# Mutating a minibinder against the copper chaperone PCu(A)C

The target is the copper chaperone PCu(A)C from Burkholderiales.

Target sequence: MTLSFNRLRPGRFTLGLAGCFLLLPALCWADTAGKVDITNAWLRSPPHGHSTTLGFMTVQADQDMKLIGIRTAQAKSVSMLLMTRNDSVVRMDPVDAVALPAGSPVTFKMGPGSHFMQLKQIGGHLHGGDTVPMIAIVENARTGAKQSVRFTANVVEKQGHHSSTEEHGEH

Starting binder sequence: MLRFEDLSPEIQRAFKILLEQLRENARRLGFDEDSYFEVAEHMGKARFPDNPEHAAAFRAFAREQYEDFAAEQ

Predicted structure:
């Protein structure tokens, strides 16, 4: 009698059911893109006759991501820079990426261990109060997926650090 | 404010070294004048984190030396 053979057939039937259950959870996870918020983006107004400037912003991702580029039609290039101090040596070097740990704001600023951006070959003239459309290119650290994040930067006159008055009147 | 001439010889040597680091950064990265002075401030603070008088004196020293640097570019 083939009853022992029919009980062996439940292995094929059971295998099919188990395969279906295992696949469903994996498919539910496939499509979540990270969200990136960029706030307080600003550029220093370049001095008359100059075509470079520095820029700052705060970037926060909801997943582990990397900022891998910044673009704007207003400049030929935008570099991300890192300031480092090693003993008595202080350097600023371009970096290819800025880590964006999930849920932690990353603030561009001047100081050891911090990043900032530099615009080079700025087209036209940027005055205080102007806005500059920009694009951040980010990569999800888990999936490697890339996305473009549009933002705007405000052009400010000598905000926050050095004023013309300090350079002129202090010595 | 401390002038360069009033600093000890050791600090004067440190200022000259730091100025050359600032100039190397400025040449390599193409700093404009405002960026040069902002970077000078932060480099002075990074180099002398426990001495705000030396950091301020370095900023003034870098400002005094800017015209020579700019003319050489």
């Amino acid at each position: 009698m083939t009853l022992s053979f029919n009980r062996l057939r439940p292995g094929r039937f059971t295998l099919g059911l188990a395969g279906c259950f295992l696949l469903l959870p994996a498919l539910c996870w496939a499509d979540t893109a990270g969200k990136v918020d960029i706030t307080n983006a600003w550029l220093r107004s370049p001095p008359h006759g100059h075509s470079t400037t520095l820029g700052f912003m705060t970037v926060q991702a909801d997943q582990d991501m990397k900022l891998i580029g910044i673009r704007t039609a207003q400049a030929k290039s935008v570099s991300m820079l890192l300031m480092t101090r090693n003993d008595s040596v202080v350097r600023m070097d371009p970096v290819d990426a800025v880590a964006l740990p999930a849920g932690s704001p990353v603030t561009f600023k001047m100081g050891p261990g911090s990043h900032f951006m530099q615009l080079k070959q700025i087209g036209g003239h940027l005055h205080g109060g102007d806005t500059v459309p920009m694009i951040a290119i980010v990569e999800n650290a888990r999936t490697g997926a890339k996305q473009s994040v549009r933002f705007t930067a405000n052009v400010v006159e000598k905000q926050g650090h050095h004023s013309s008055t300090e350079e002129h009147g202090e010595h | 404010m401390l002038r360069f001439e009033d600093l000890s010889p050791e600090i004067q040597r440190a200022f000259k070294i730091l100025l050359e680091q600032l100039r190397e950064n400025a040449r390599r990265l193409g700093f404009d004048e405002d960026s040069y002075f902002e970077v000078a401030e932060h480099m002075g603070k990074a180099r002398f984190p426990d001495n705000p008088e030396h950091a301020a004196a370095f900023r003034a020293f870098a400002r005094e030396q800017y015209e020579d640097f700019a003319a050489e570019q």

All structures and outcomes here are model predictions, so experiments could show different effects on binding.

## 1. Position 29

What happens when the binder's first helix has leucine 29 changed to proline?

The variant underperforms the starting design in silico and is dropped. Leu29 rests against the target's Leu81 and Pro94, and its backbone hydrogen-bonds to Gln118 and Lys120. With proline, the model finds no reliable binding arrangement. Proline lacks an amide hydrogen and bends helices, so it probably disturbs this backbone as well as removing a hydrophobic anchor.

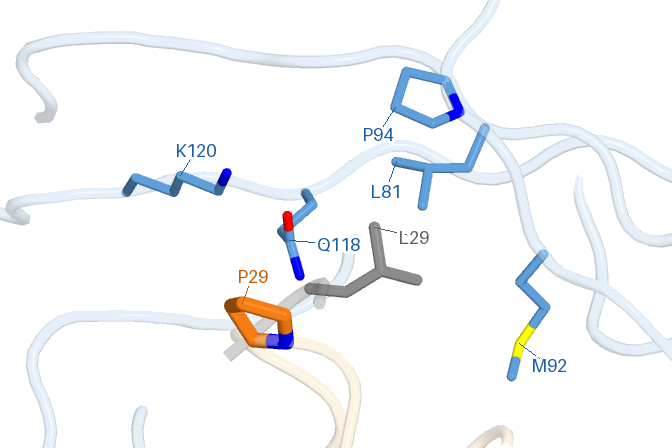
Leucine 29 to proline near target Leu81, Pro94, Gln118 and Lys120, with the old side chain gray, the new one orange and target residues blue. Here and below, any dashes link polar atoms that lie close in one sampled model; some don't hold up in repeat predictions, and the text doesn't count them.

## 2. Position 42

How does mutating histidine 42 to alanine, in the binder's second helix, affect the design?

It is expected to enhance affinity greatly, and the variant becomes the parent sequence. His42 touches the target's Met110, whereas Ala42 meets both Met110 and Met83. Binder Glu38 trades its packing against target Arg44 for Met110, and binder Arg59 leaves target His162. A small, nonpolar residue probably lets the helix settle against the methionines better than a bulky, polar ring does.

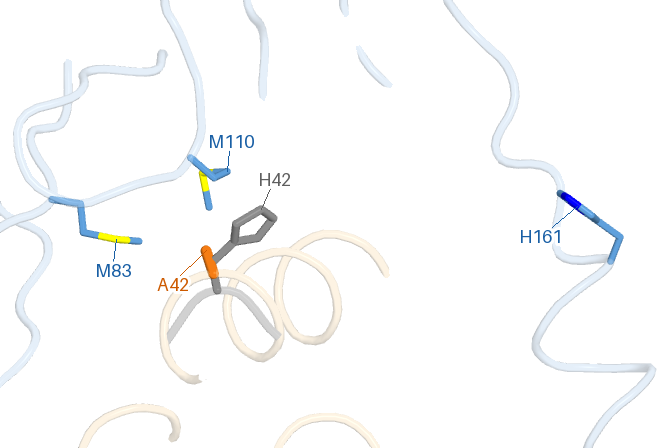
Histidine 42 to alanine, with target Met83, Met110 and His161.

## 3. Position 31

In the loop between those helices, what is the effect of phenylalanine 31 to leucine?

This variant underperforms the parent sequence in silico and is set aside. Phe31 lies against the target's Met92, while leucine only grazes target Leu54. Binder Asn25 also loses its hydrogen bond to Met92, and binder Leu29 its contact with target Pro94. The broad aromatic ring seems to fill this space better than a smaller, branched side chain.

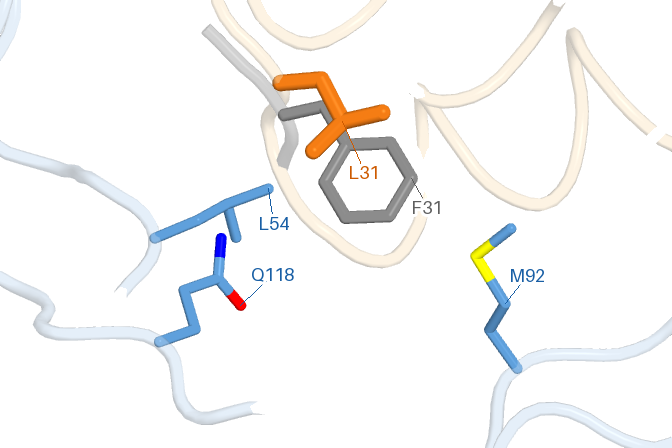
Phenylalanine 31 to leucine, with target Leu54, Met92 and Gln118.

## 4. Position 32

How does the binder fare with aspartate 32 to glutamate, in the same loop?

Predicted affinity is essentially unchanged, so the parent sequence stays. Both residues touch the target's Pro47 and His50, and the longer glutamate adds a salt bridge to Arg44. That bridge brings no clear benefit, perhaps because water competes for the charged groups.

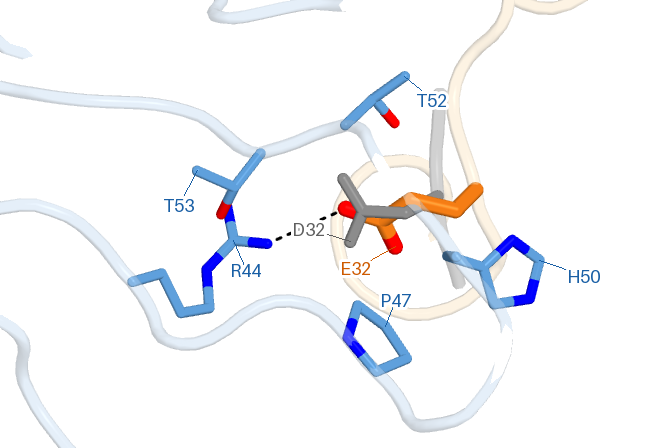
Aspartate 32 to glutamate, with target Arg44, Pro47 and His50.

## 5. Position 35

What follows from serine 35 to lysine, early in the binder's second helix?

The mutation is expected to reduce affinity sharply and is not kept. Ser35 sits against the target's Leu54, but the lysine variant has no dependable docking position. A long, charged side chain probably finds neither room nor a suitable partner beside this hydrophobic residue.

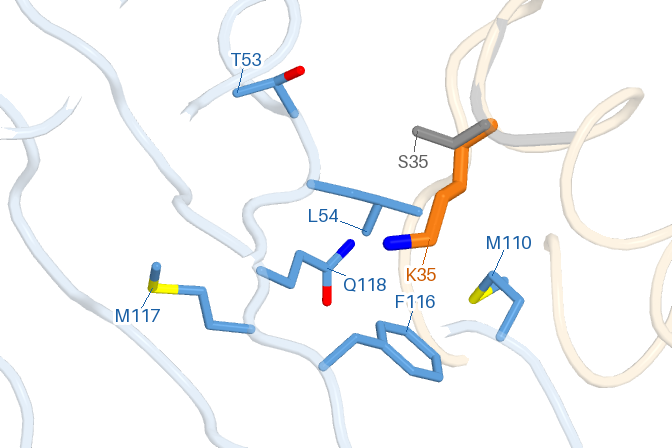
Serine 35 to lysine, laid onto the earlier design's pose, with target Leu54, Met110 and Phe116.

## 6. Position 28

What does arginine 28 to valine do in the binder's first helix?

In silico, the variant underperforms by a wide margin and is discarded. Arg28 lies near the target's like-charged Arg91, but it also forms a salt bridge with Asp93 and a hydrogen bond to the backbone of Met92. With valine, the model cannot place the binder with any certainty. Those polar links, which valine's side chain cannot make, appear to outweigh any repulsion.

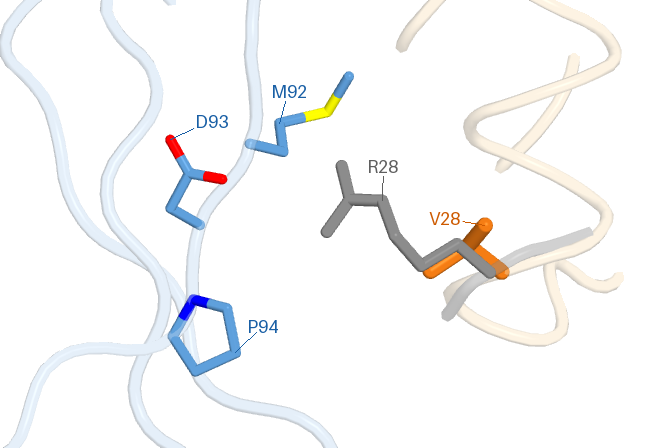
Arginine 28 to valine, with target Met92, Asp93 and Pro94.

## 7. Positions 28 and 47

What if the binder combines arginine 28 to alanine with arginine 47 to asparagine, in its second helix?

A large drop in affinity is expected, and neither mutation is carried forward. In the parent sequence, Arg28 holds the target's Met92 and Asp93, and Arg47 leans on target Ser88. The variant yields no trustworthy complex. Losing Arg28 could be enough, judging by the valine variant, but the two effects cannot be separated.

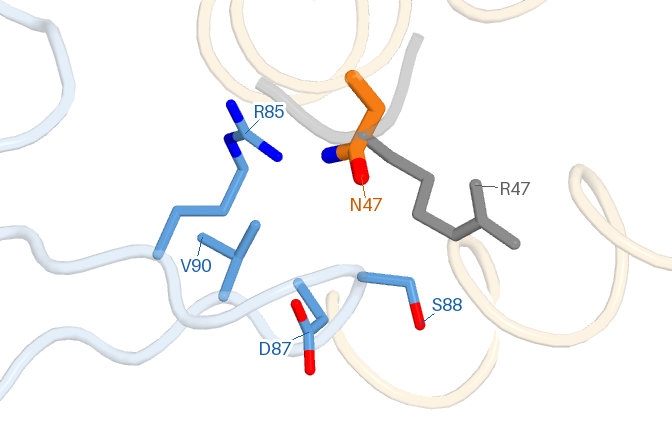
Arginine 47 to asparagine, with target Arg85, Asp87, Ser88 and Val90.

## 8. Position 21

How does glutamine 21 to arginine, in the binder's first helix, compare?

It performs about level with the parent sequence in silico and is not adopted. Gln21 hydrogen-bonds to the backbone of the target's Ser88 and Val90 and touches Val89, which arginine merely brushes. The binder shifts, losing the bond from its Asn25 to Met92 and the bridge from its Arg28 to Asp93. New contacts may compensate, as binder Leu29, Phe31 and Asp32 meet target Phe116, Met110 and Arg44, respectively.

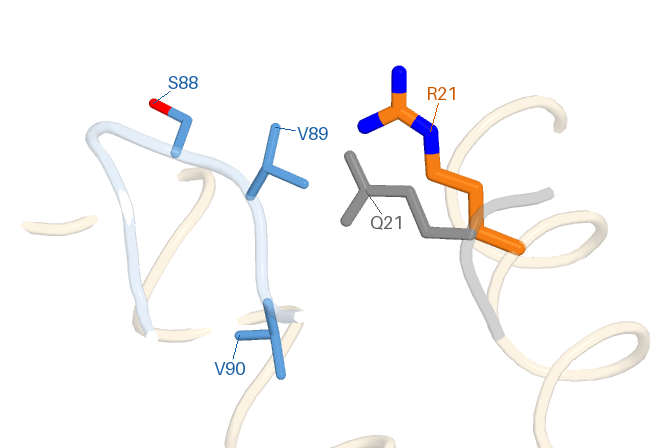
Glutamine 21 to arginine, with target Ser88, Val89 and Val90.

## 9. Position 35

What is the result of serine 35 to valine in the binder's second helix?

Valine is expected to reduce affinity, so serine stays. Either residue touches the target's Leu54, but with valine, binder Asn25 loses its bond to target Met92 and binder Glu38 leaves target Met110. Together with the lysine result, this suggests a tight site where extra bulk is unwelcome even when it is hydrophobic.

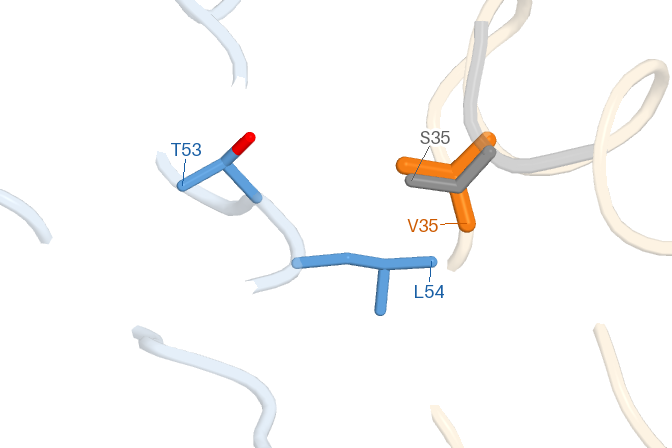
Serine 35 to valine, with target Thr53 and Leu54.

## 10. Position 28

How does the binder's first helix respond to arginine 28 to isoleucine?

The variant heavily underperforms in silico and is rejected. Arginine's links to the target's Met92 and Asp93 give way to a faint touch on Gln118. The binder moves, and its Gln21 and Asn25 lose their hydrogen bonds to the target backbone. New contacts from binder Phe31 to target Leu54 and Met110, and from binder Asp32 to target Arg44, do not make up the difference. Arginine's reach and charge probably help hold this helix in place.

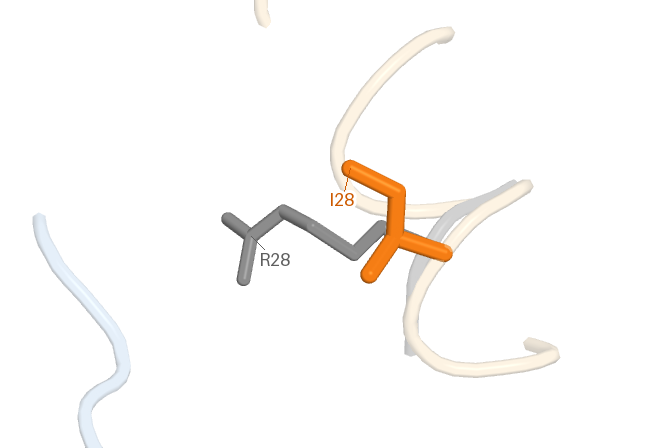
Arginine 28 to isoleucine, with the old binder laid onto the new pose and no target residue near enough to be drawn.

## 11. Position 59

What comes of arginine 59 to glutamine, in the binder's third helix?

Little change in affinity is expected, and the parent sequence stands. Arg59 has had no lasting contact with the target since Ala42 was introduced, and glutamine makes none either, which probably explains the indifference.

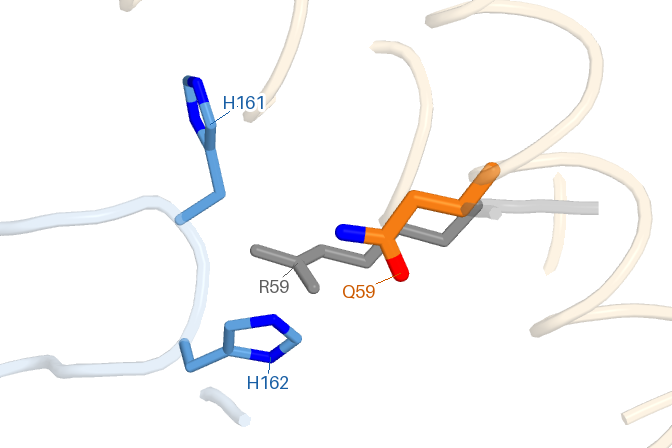
Arginine 59 to glutamine, with target His161 and His162.

## 12. Positions 32 and 34

What happens when aspartate 32 to phenylalanine in the binder's loop is paired with aspartate 34 to leucine in its second helix?

The pair roughly matches the parent sequence in silico and is not retained. Both positions lose contact with the target's Pro47, while Phe32 keeps His50 and Leu34 keeps Lys158. Binder Phe31 gains target Leu54 and Phe116, and binder Glu33 picks up Pro47. However, binder Asn25 loses its bond to Met92, and binder Leu29 loses Pro94 and Lys120. The gains and losses seem to cancel.

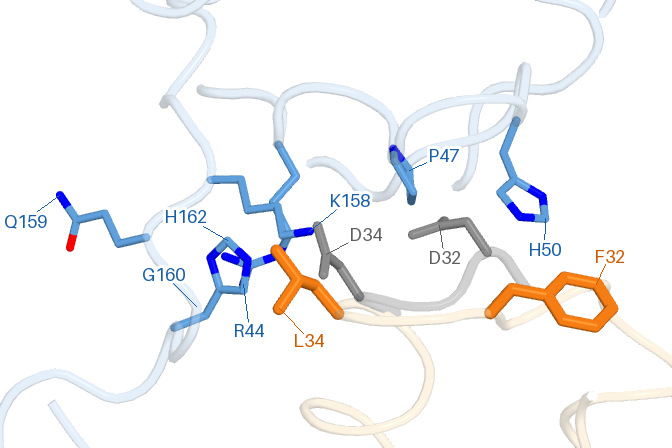
Aspartate 32 to phenylalanine and aspartate 34 to leucine, with target Pro47, His50 and Lys158.

## 13. Position 25

How does asparagine 25 to serine, in the binder's first helix, turn out?

The mutation is expected to enhance affinity and joins Ala42 in the new parent sequence. Asn25 touches the target's Met92 and hydrogen-bonds to the backbone of Val90 and Met92, whereas serine just skims Met92. The contacts do not explain the gain. It does suggest that the loss of Asn25's bond is not, by itself, why earlier variants suffer.

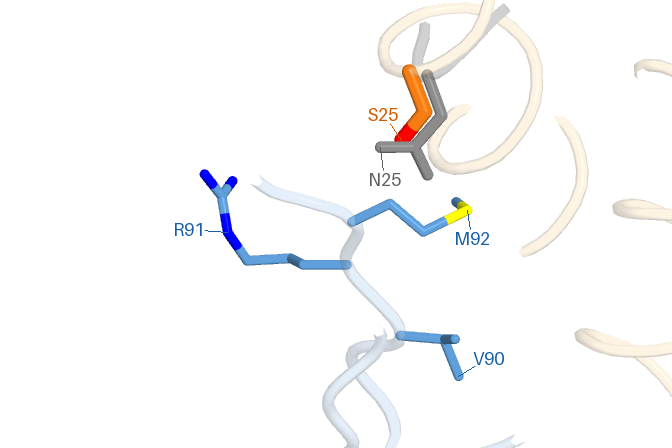
Asparagine 25 to serine, with target Val90, Arg91 and Met92.

## 14. Position 43

What does methionine 43 to aspartate do in the binder's second helix?

Expected affinity falls steeply, so methionine is kept. Met43 nestles against the target's Val90 and Met92, and with aspartate no credible bound arrangement emerges. The mutation removes hydrophobic surface and probably forces a charge into a nonpolar patch, where shedding water is costly.

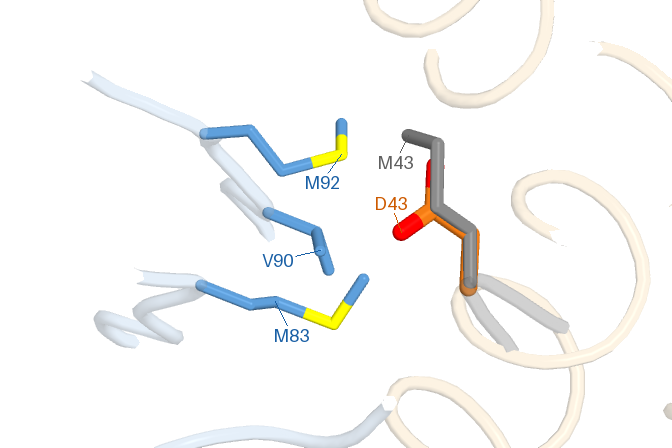
Methionine 43 to aspartate, laid onto the earlier design's pose, with target Met83, Val90 and Met92.

## 15. Positions 32 and 34

How does the binder fare with aspartate 32 to glutamate plus aspartate 34 to glycine, where its loop meets the second helix?

This variant outperforms the parent sequence in silico and replaces it. Asp32 touches the target's Pro47 and His50 and hydrogen-bonds to Thr52. Glu32 gives up Pro47 but keeps the rest, lies against Thr52 and adds hydrogen bonds to the backbone of Ser51 and Thr52. Gly34 only brushes His50, forfeiting aspartate's Pro47 contact and its salt bridge with target Lys158. Elsewhere, binder Phe31 gains target Leu81 and binder Glu38 leaves target Met110.

Glycine's flexibility may help glutamate reach its partners. Still, glutamate alone is neutral in an earlier parent sequence and glycine is never tested alone, so the credit belongs to the pair.

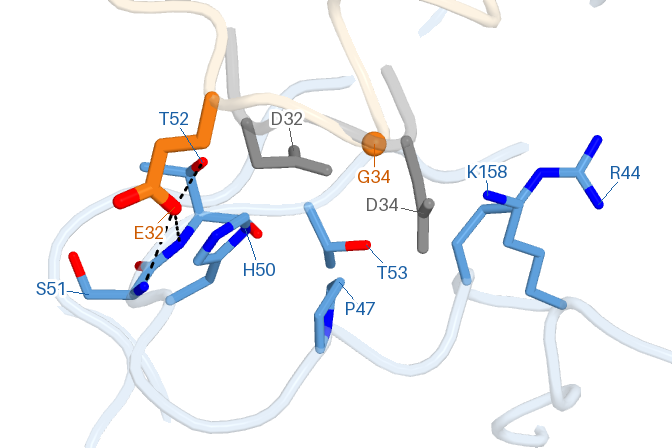
Aspartate 32 to glutamate and aspartate 34 to glycine, with target His50, Ser51, Thr52 and Lys158.

## 16. Position 41

What is the effect of glutamate 41 to asparagine, in the binder's second helix?

The variant ties approximately with the parent sequence in silico and is not taken up. Neither residue makes a persistent contact with the target, so this charge seems to matter little.

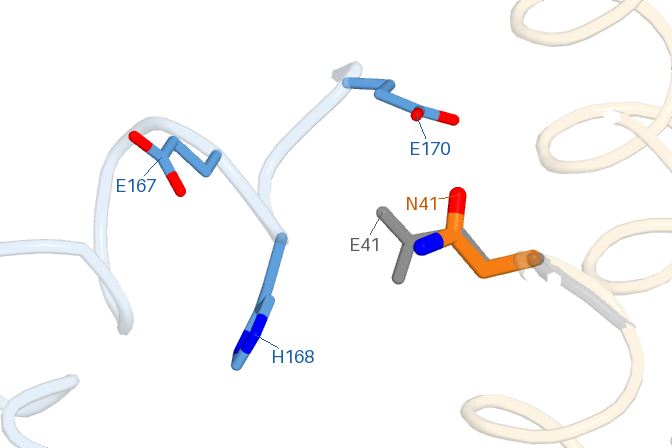
Glutamate 41 to asparagine, with target Glu167, His168 and Glu170.

## The best design

Variant 15 is the best overall, carrying asparagine 25 to serine, aspartate 32 to glutamate, aspartate 34 to glycine and histidine 42 to alanine. It far outperforms the starting design in silico, and its interface is predicted with confidence.

Final binder sequence: MLRFEDLSPEIQRAFKILLEQLRESARRLGFEEGSYFEVAEAMGKARFPDNPEHAAAFRAFAREQYEDFAAEQ

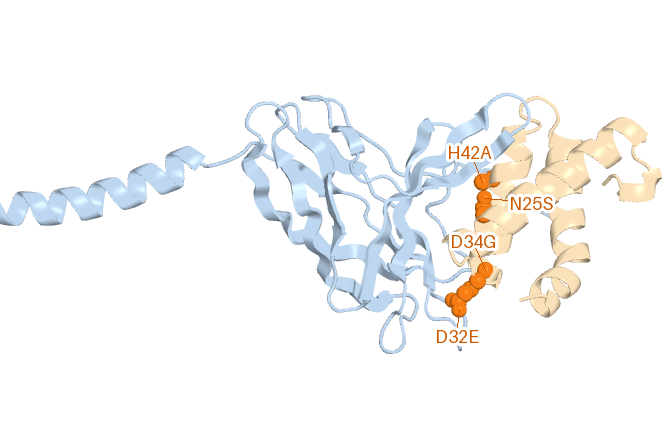
The whole final complex, with the target pale blue, the binder pale orange and side chains that differ from the start as orange spheres.

## What this target wants from a binder

The predictions favor hydrophobic coverage of the target's strands around Leu81, Val90 and Met92. Binder Leu29, Phe31 and Met43 supply it, with Leu18 and Val39 making untested supporting contacts. Small side chains are favored at binder position 42, facing target Met110, at 35, facing target Leu54, and at 25, where serine does better than asparagine.

Among polar contacts, the predictions most strongly favor binder Arg28, which engages target Asp93 and the Met92 backbone. They also favor binder Glu32, paired with Gly34, against the target's loop and strand at His50 to Thr52. Binder positions 21, 41 and 59 tolerate the substitutions tried.

The changes to avoid, according to the model, are proline at binder position 29, leucine at 31, added bulk at 35, a negative charge at 43 and a nonpolar replacement for Arg28.